The target is the CS domain of cysteine and histidine-rich domain-containing protein 1 from Caenorhabditis elegans.

Target sequence (residues cited without a prefix): VSKFREDWFSSNGFVTINVYCRGALPETANIVSDGHTVRVSMKHGFGNASVDLDYDLWDEVIPEESRVVIGERKVEISLKQKHGTGWPRLK

Starting antibody Fv (heavy chain H: and light chain L:, each numbered sequentially): VH: QVQLQESGPGLVKPSQTLSLTCSFSGFSLSTSGYSAGWIRQPSGKGLEWLAHINRRDYKNYNPSLKSRLTISKDTSKNQVSLKITSVTAADTAVYFCARLRAAYFYFDSWGQGTLVTVSS VL: DIQMTQSTSSLSASVGDRVTITCRASQSIYLDLNWYQQKPGKAVKLLIYWTSNLQSGVPSRFSGSGSGTDYTLTISSLQQEDFATYFCQQARSFPLTFGQGTKLEIK

All structures and binding changes described here are computational predictions, not experimental observations.

## Variant 1: L:W50D

L:W50D, in CDR-L2, leaves predicted binding essentially unchanged. The tryptophan only grazes target R39 and D52, and the aspartate makes no lasting contact. New hydrogen bonds from H:Y58 to the target W58 backbone and from H:Y104 to D54 bring no net benefit. The starting design remains the current lead.

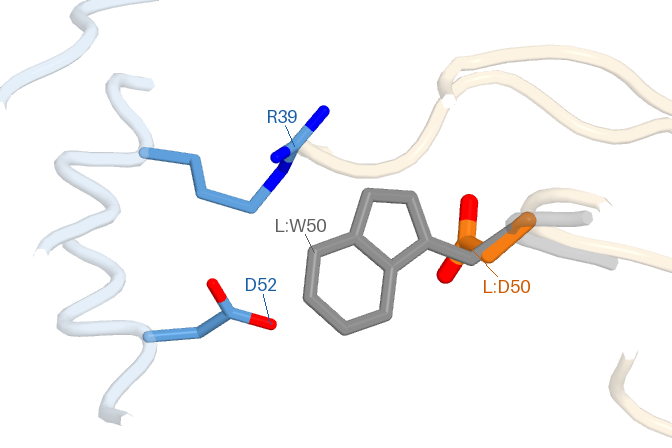
L:W50D near target R39 and D52, with the old side chain in gray, the new one in orange and target residues in blue. These views use one predicted model apiece and draw its polar contacts as dashes; some don't hold up in repeat predictions, and the text doesn't count them.

## Variant 2: L:F94N

The modelled interaction gets weaker with L:F94N in CDR-L3, and the replacement is dropped. Phenylalanine rests against target S33 and D34, and a small polar amide probably cannot cover the same surface. The variant has no reliable pose, so its contacts are unknown.

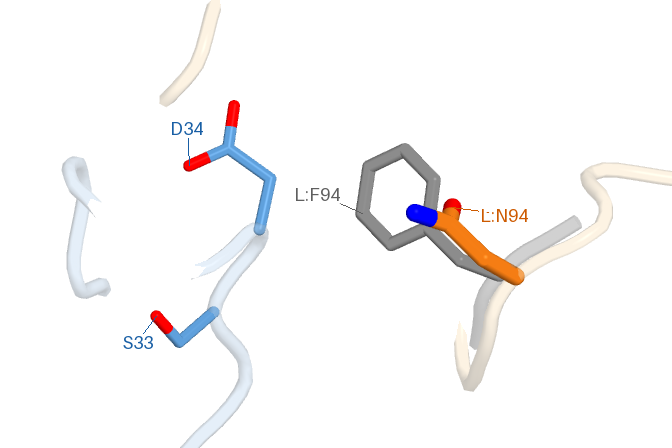
L:F94N beside target S33 and D34.

## Variant 3: H:S32N/H:K59L

H:S32N/H:K59L is expected to hurt and is not kept. In the current lead, H:S32 in CDR-H1 hydrogen-bonds to target D56, while H:K59 in CDR-H2 just reaches H36. The new complex is too uncertain to interpret, and either replacement could be responsible.

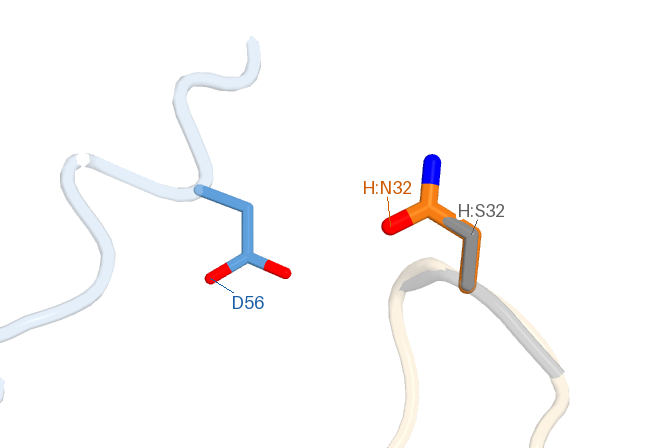
H:S32N near target D56, with the old binder superimposed on the new pose.

## Variant 4: H:Y104V/L:F94Y

Predicted binding is greatly reduced by H:Y104V/L:F94Y, so both are discarded. H:Y104 in CDR-H3 lies against target R39 and D52, and L:F94 against S33 and D34. Valine may be too short for the first patch, or the added hydroxyl may crowd the second. Neither is tested alone, and the pose is unreliable.

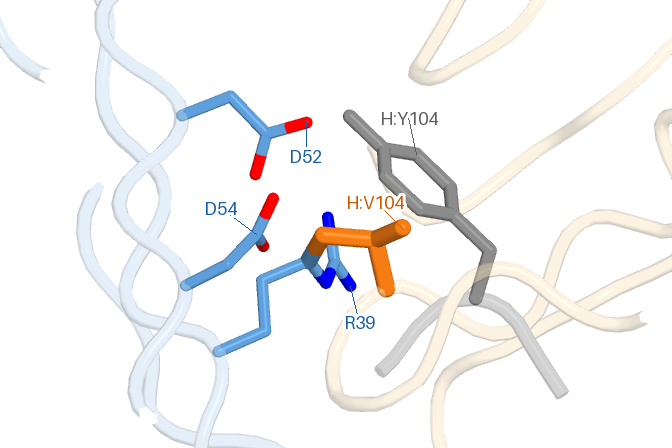
H:Y104V with target R39, D52 and D54.

## Variant 5: H:F105R/L:D32N

With H:F105R/L:D32N, the antibody is far less likely to bind, by the model, and the current lead stands. H:F105 in CDR-H3 covers target V32, S33 and D34, while L:D32 in CDR-L1 forms a salt bridge with R39. A flexible, charged arginine is plausibly a poor substitute for the ring, but there is no dependable pose to confirm this.

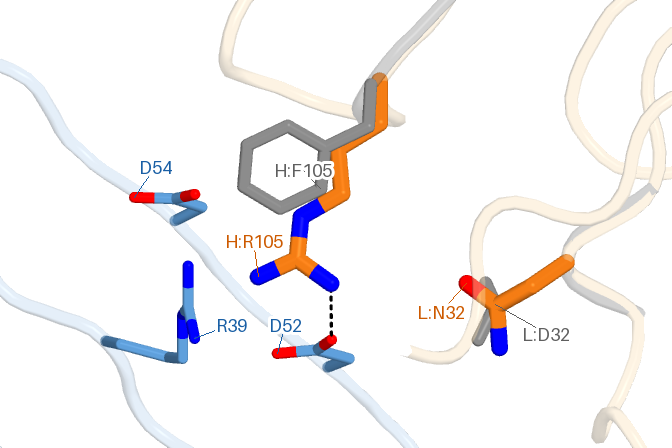
H:F105R/L:D32N with target R39, D52 and D54, the old binder overlaid on the new pose.

## Variant 6: L:D32N/L:R92K

Predicted binding is improved by L:D32N/L:R92K, which becomes the current lead. The salt bridge to target R39 gives way to a hydrogen bond from the neutral amide of L:N32. In CDR-L3, lysine keeps the hydrogen bond that arginine makes to target N30 and also nestles against that residue. L:Y30 now leans on N30 too, and H:N54 hydrogen-bonds to H36.

A closer fit around N30 may explain the gain, though neither replacement can be credited alone. Since L:D32N is tolerated here, H:F105R is the likelier cause of the loss in variant 5.

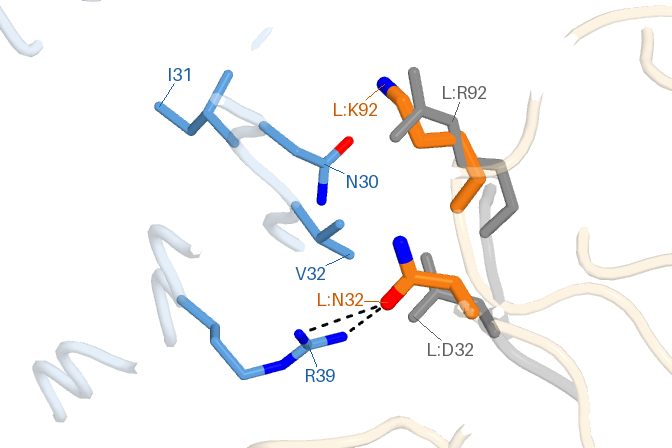
L:D32N/L:R92K with target N30, I31, V32 and R39.

## Variant 7: H:F105P/L:F94N

H:F105P/L:F94N makes the modelled interaction much weaker and is rejected. It removes both rings that cover the target's V32 to D34 stretch, and the model cannot place the variant with confidence. L:F94N is already unfavorable alone, and proline may add to the damage by constraining the CDR-H3 backbone.

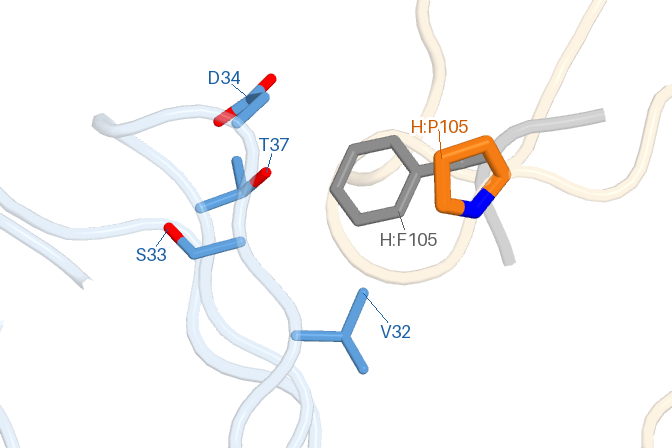
H:F105P with target V32, S33, D34 and T37.

## Variant 8: L:K92S

L:K92S is expected to make little difference, so lysine stays. Serine gives up the hydrogen bond and close fit with target N30, merely brushing N30, I31 and V32, while H:Y58 gains contact with D59. The lysine side chain therefore appears dispensable.

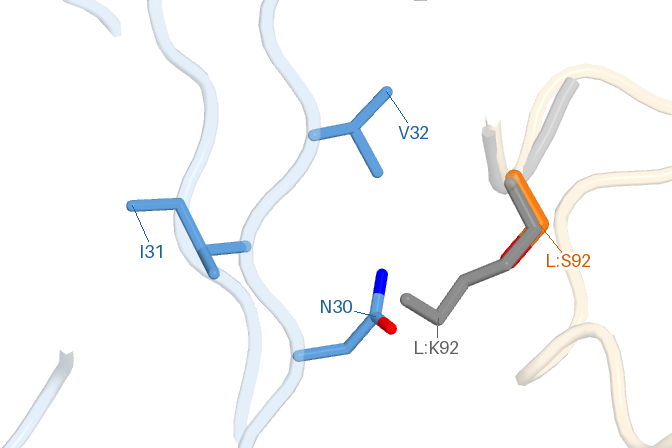
L:K92S beside target N30, I31 and V32.

## Variant 9: L:Y30K

Predicted binding is reduced by L:Y30K in CDR-L1, and tyrosine is retained. Lysine still lies against target N30, though a flexible chain may cover it less well than a flat ring. Elsewhere, the H:N54 hydrogen bond to H36 disappears, and new ones from H:G33, H:R56 and H:Y58 apparently do not compensate.

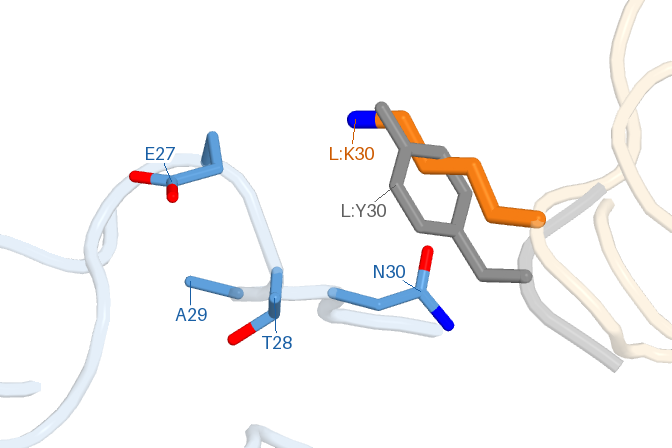
L:Y30K with target E27, T28, A29 and N30.

## Variant 10: L:Y30S

L:Y30S also weakens the modelled interaction and is set aside. Serine scarcely reaches target N30, and L:K92 no longer fits closely against it. Hydrogen bonds from H:N54 to H36 and from the H:A103 backbone to R39 are lost, although the heavy chain gains contacts with D34, D54 and D56. This again suggests that the ring matters.

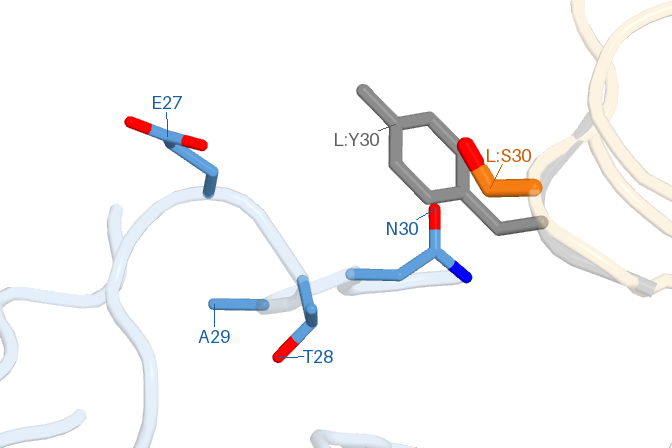
L:Y30S with target E27, T28, A29 and N30.

## Variant 11: L:W50G

L:W50G is expected to help and joins the current lead. Tryptophan only skims target R39 and S41, and glycine has no stable contact. The H:A103 backbone gains a hydrogen bond to T37, while H:Y104 loses one to D52.

Removing the bulky indole may let CDR-H3 settle against the target strand. Aspartate brings no such gain in variant 1, perhaps because its charge near target D52 offsets the benefit, or because the light chain differs elsewhere.

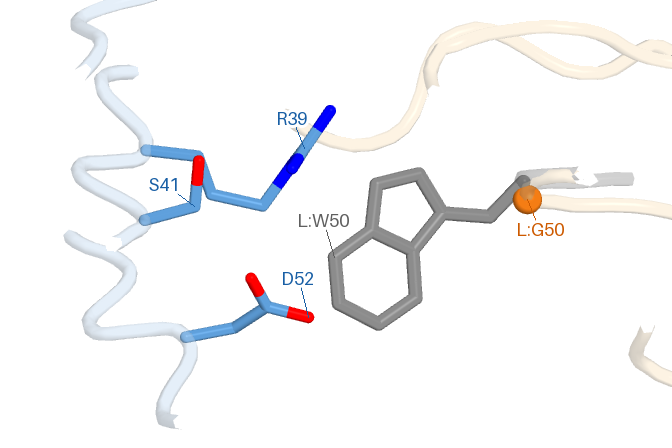
L:W50G near target R39, S41 and D52.

## Variant 12: H:Y58R

The modelled interaction gets stronger with H:Y58R in CDR-H2, and this variant becomes the current lead. Tyrosine sits against target H36 and E60 and hydrogen-bonds to D59. Arginine keeps the H36 contact and bonds to the W58 backbone instead. Its positive charge plausibly suits this acidic loop, although no salt bridge appears.

Elsewhere, L:K92 gains a hydrogen bond to the I31 backbone, while the H:N54 bond to H36 and the H:A102 contact with T37 are lost.

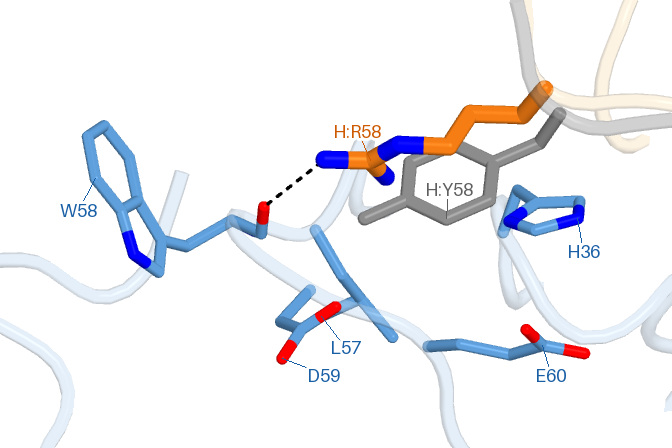
H:Y58R with target H36, L57, W58, D59 and E60.

## Variant 13: H:N60R/H:F105Y

Predicted binding is about the same with H:N60R/H:F105Y, and neither is carried forward. In CDR-H2, arginine preserves asparagine's contact and backbone hydrogen bond with target D34. Tyrosine still covers V32 to D34 and adds hydrogen bonds to D34 and T37, while H:R58 gains a salt bridge with D59. The extra polar bonds may only repay the cost of displacing water, or the two replacements may cancel out.

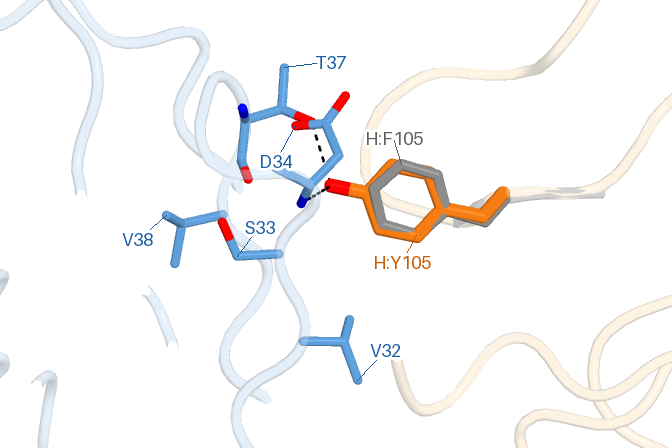
H:F105Y with target V32, S33, D34, T37 and V38.

## Variant 14: H:N60K/L:N32S

H:N60K/L:N32S is expected to hurt slightly and is not adopted. Lysine loses the hydrogen bond to the target D34 backbone, and serine loses the one to R39. Both keep only glancing contacts, and either loss could account for the small decline.

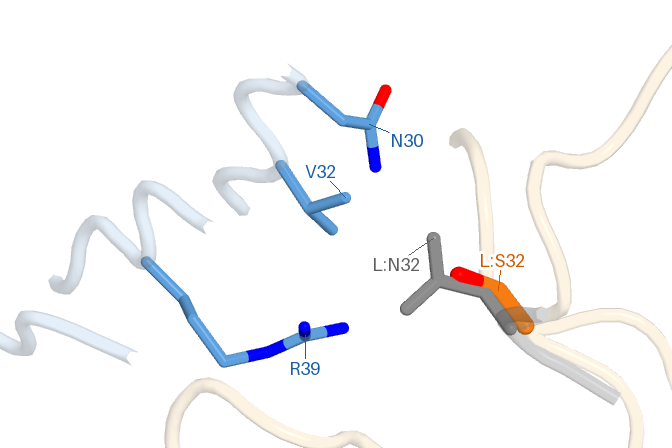
L:N32S near target N30, V32 and R39.

## Variant 15: L:F94R

L:F94R sharply reduces predicted binding, so phenylalanine stays. Arginine touches target D34, hydrogen-bonds to its backbone and forms a salt bridge with E64, but no longer covers S33. The heavy chain gains hydrogen bonds to D56 and H36, yet loses the H:R58 bond to W58 and the H:Y104 contact with D52. Together with variant 2, this suggests that polar groups cannot stand in for the nonpolar ring.

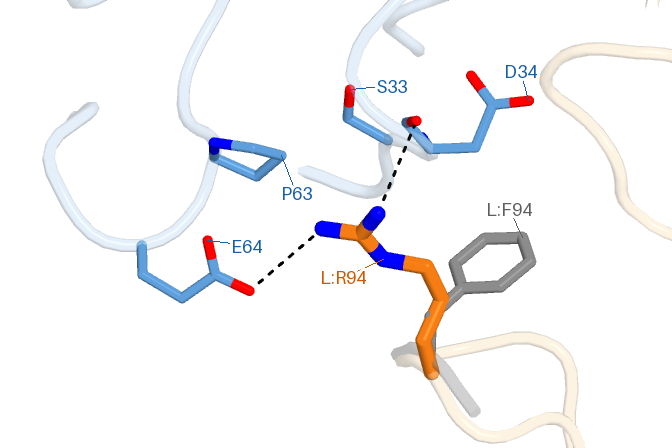
L:F94R with target S33, D34, P63 and E64.

## Variant 16: L:Y30D

By the model, the L:Y30D variant is less likely to bind, and it is dropped. Aspartate hardly contacts target N30, L:K92 loses its bond to I31, and H:R56 gains contacts but approaches the like-charged R89. Repulsion from target E27 is possible, but loss of the ring is the simpler explanation for lysine, serine and aspartate alike.

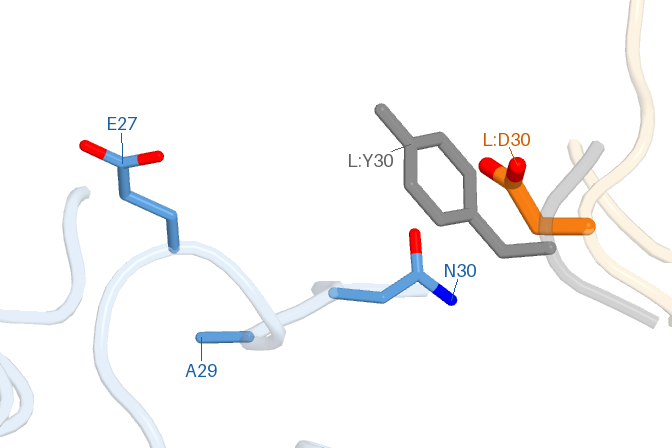
L:Y30D with target E27, A29 and N30.

## Variant 17: H:R55H

H:R55H in CDR-H2 leaves the modelled interaction about as strong as before, and the current lead is kept. The salt bridge with target D56 dwindles to a faint contact, and H:N60 sits less closely against D34. New hydrogen bonds from H:R58 to the L57 backbone and from the H:K59 backbone to H36 may compensate.

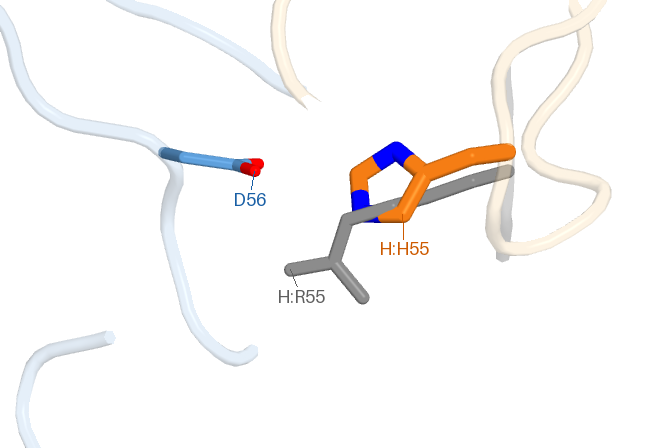
H:R55H beside target D56.

## The final design and what the target favors

The best design overall is variant 12, carrying H:Y58R/L:D32N/L:W50G/L:R92K. Its predicted binding is greatly improved over the start, with moderate confidence in the modelled interface.

Final sequences: VH: QVQLQESGPGLVKPSQTLSLTCSFSGFSLSTSGYSAGWIRQPSGKGLEWLAHINRRDRKNYNPSLKSRLTISKDTSKNQVSLKITSVTAADTAVYFCARLRAAYFYFDSWGQGTLVTVSS VL: DIQMTQSTSSLSASVGDRVTITCRASQSIYLNLNWYQQKPGKAVKLLIYGTSNLQSGVPSRFSGSGSGTDYTLTISSLQQEDFATYFCQQAKSFPLTFGQGTKLEIK

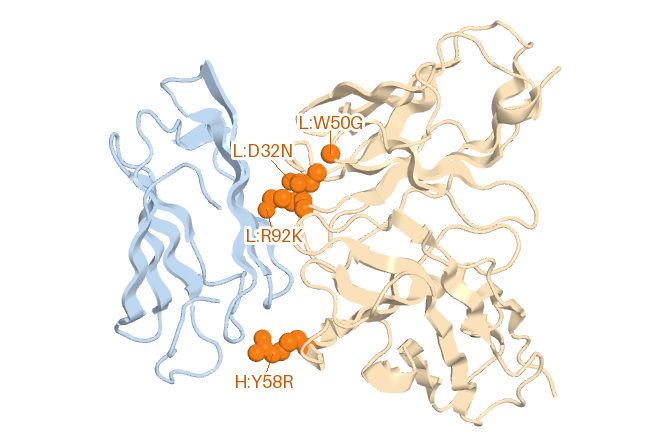
The whole final complex, with the target in pale blue, the binder in pale orange and side chains that differ from the start as orange spheres.

The predictions favor aromatic cover over the target's N30 to D34 stretch: L:Y30 on N30, L:F94 on S33 and D34, and H:F105 on V32 to D34. Single replacements support the first two. The case for H:F105, where tyrosine also seems acceptable, and for H:Y104 against R39 and D52 rests on paired replacements.

Around these rings, the model prefers arginine at H:58 beside the acidic loop and glycine at L:50. Asparagines at L:32 and H:60 appear to suit target R39 and D34, although neither is tested alone. L:92 and H:55 are more forgiving, accepting serine and histidine respectively.

The changes to avoid, by these predictions, are those that trade a closely fitting ring at L:30, L:94, H:104 or H:105 for a small or charged side chain, even when new hydrogen bonds or a salt bridge come with it.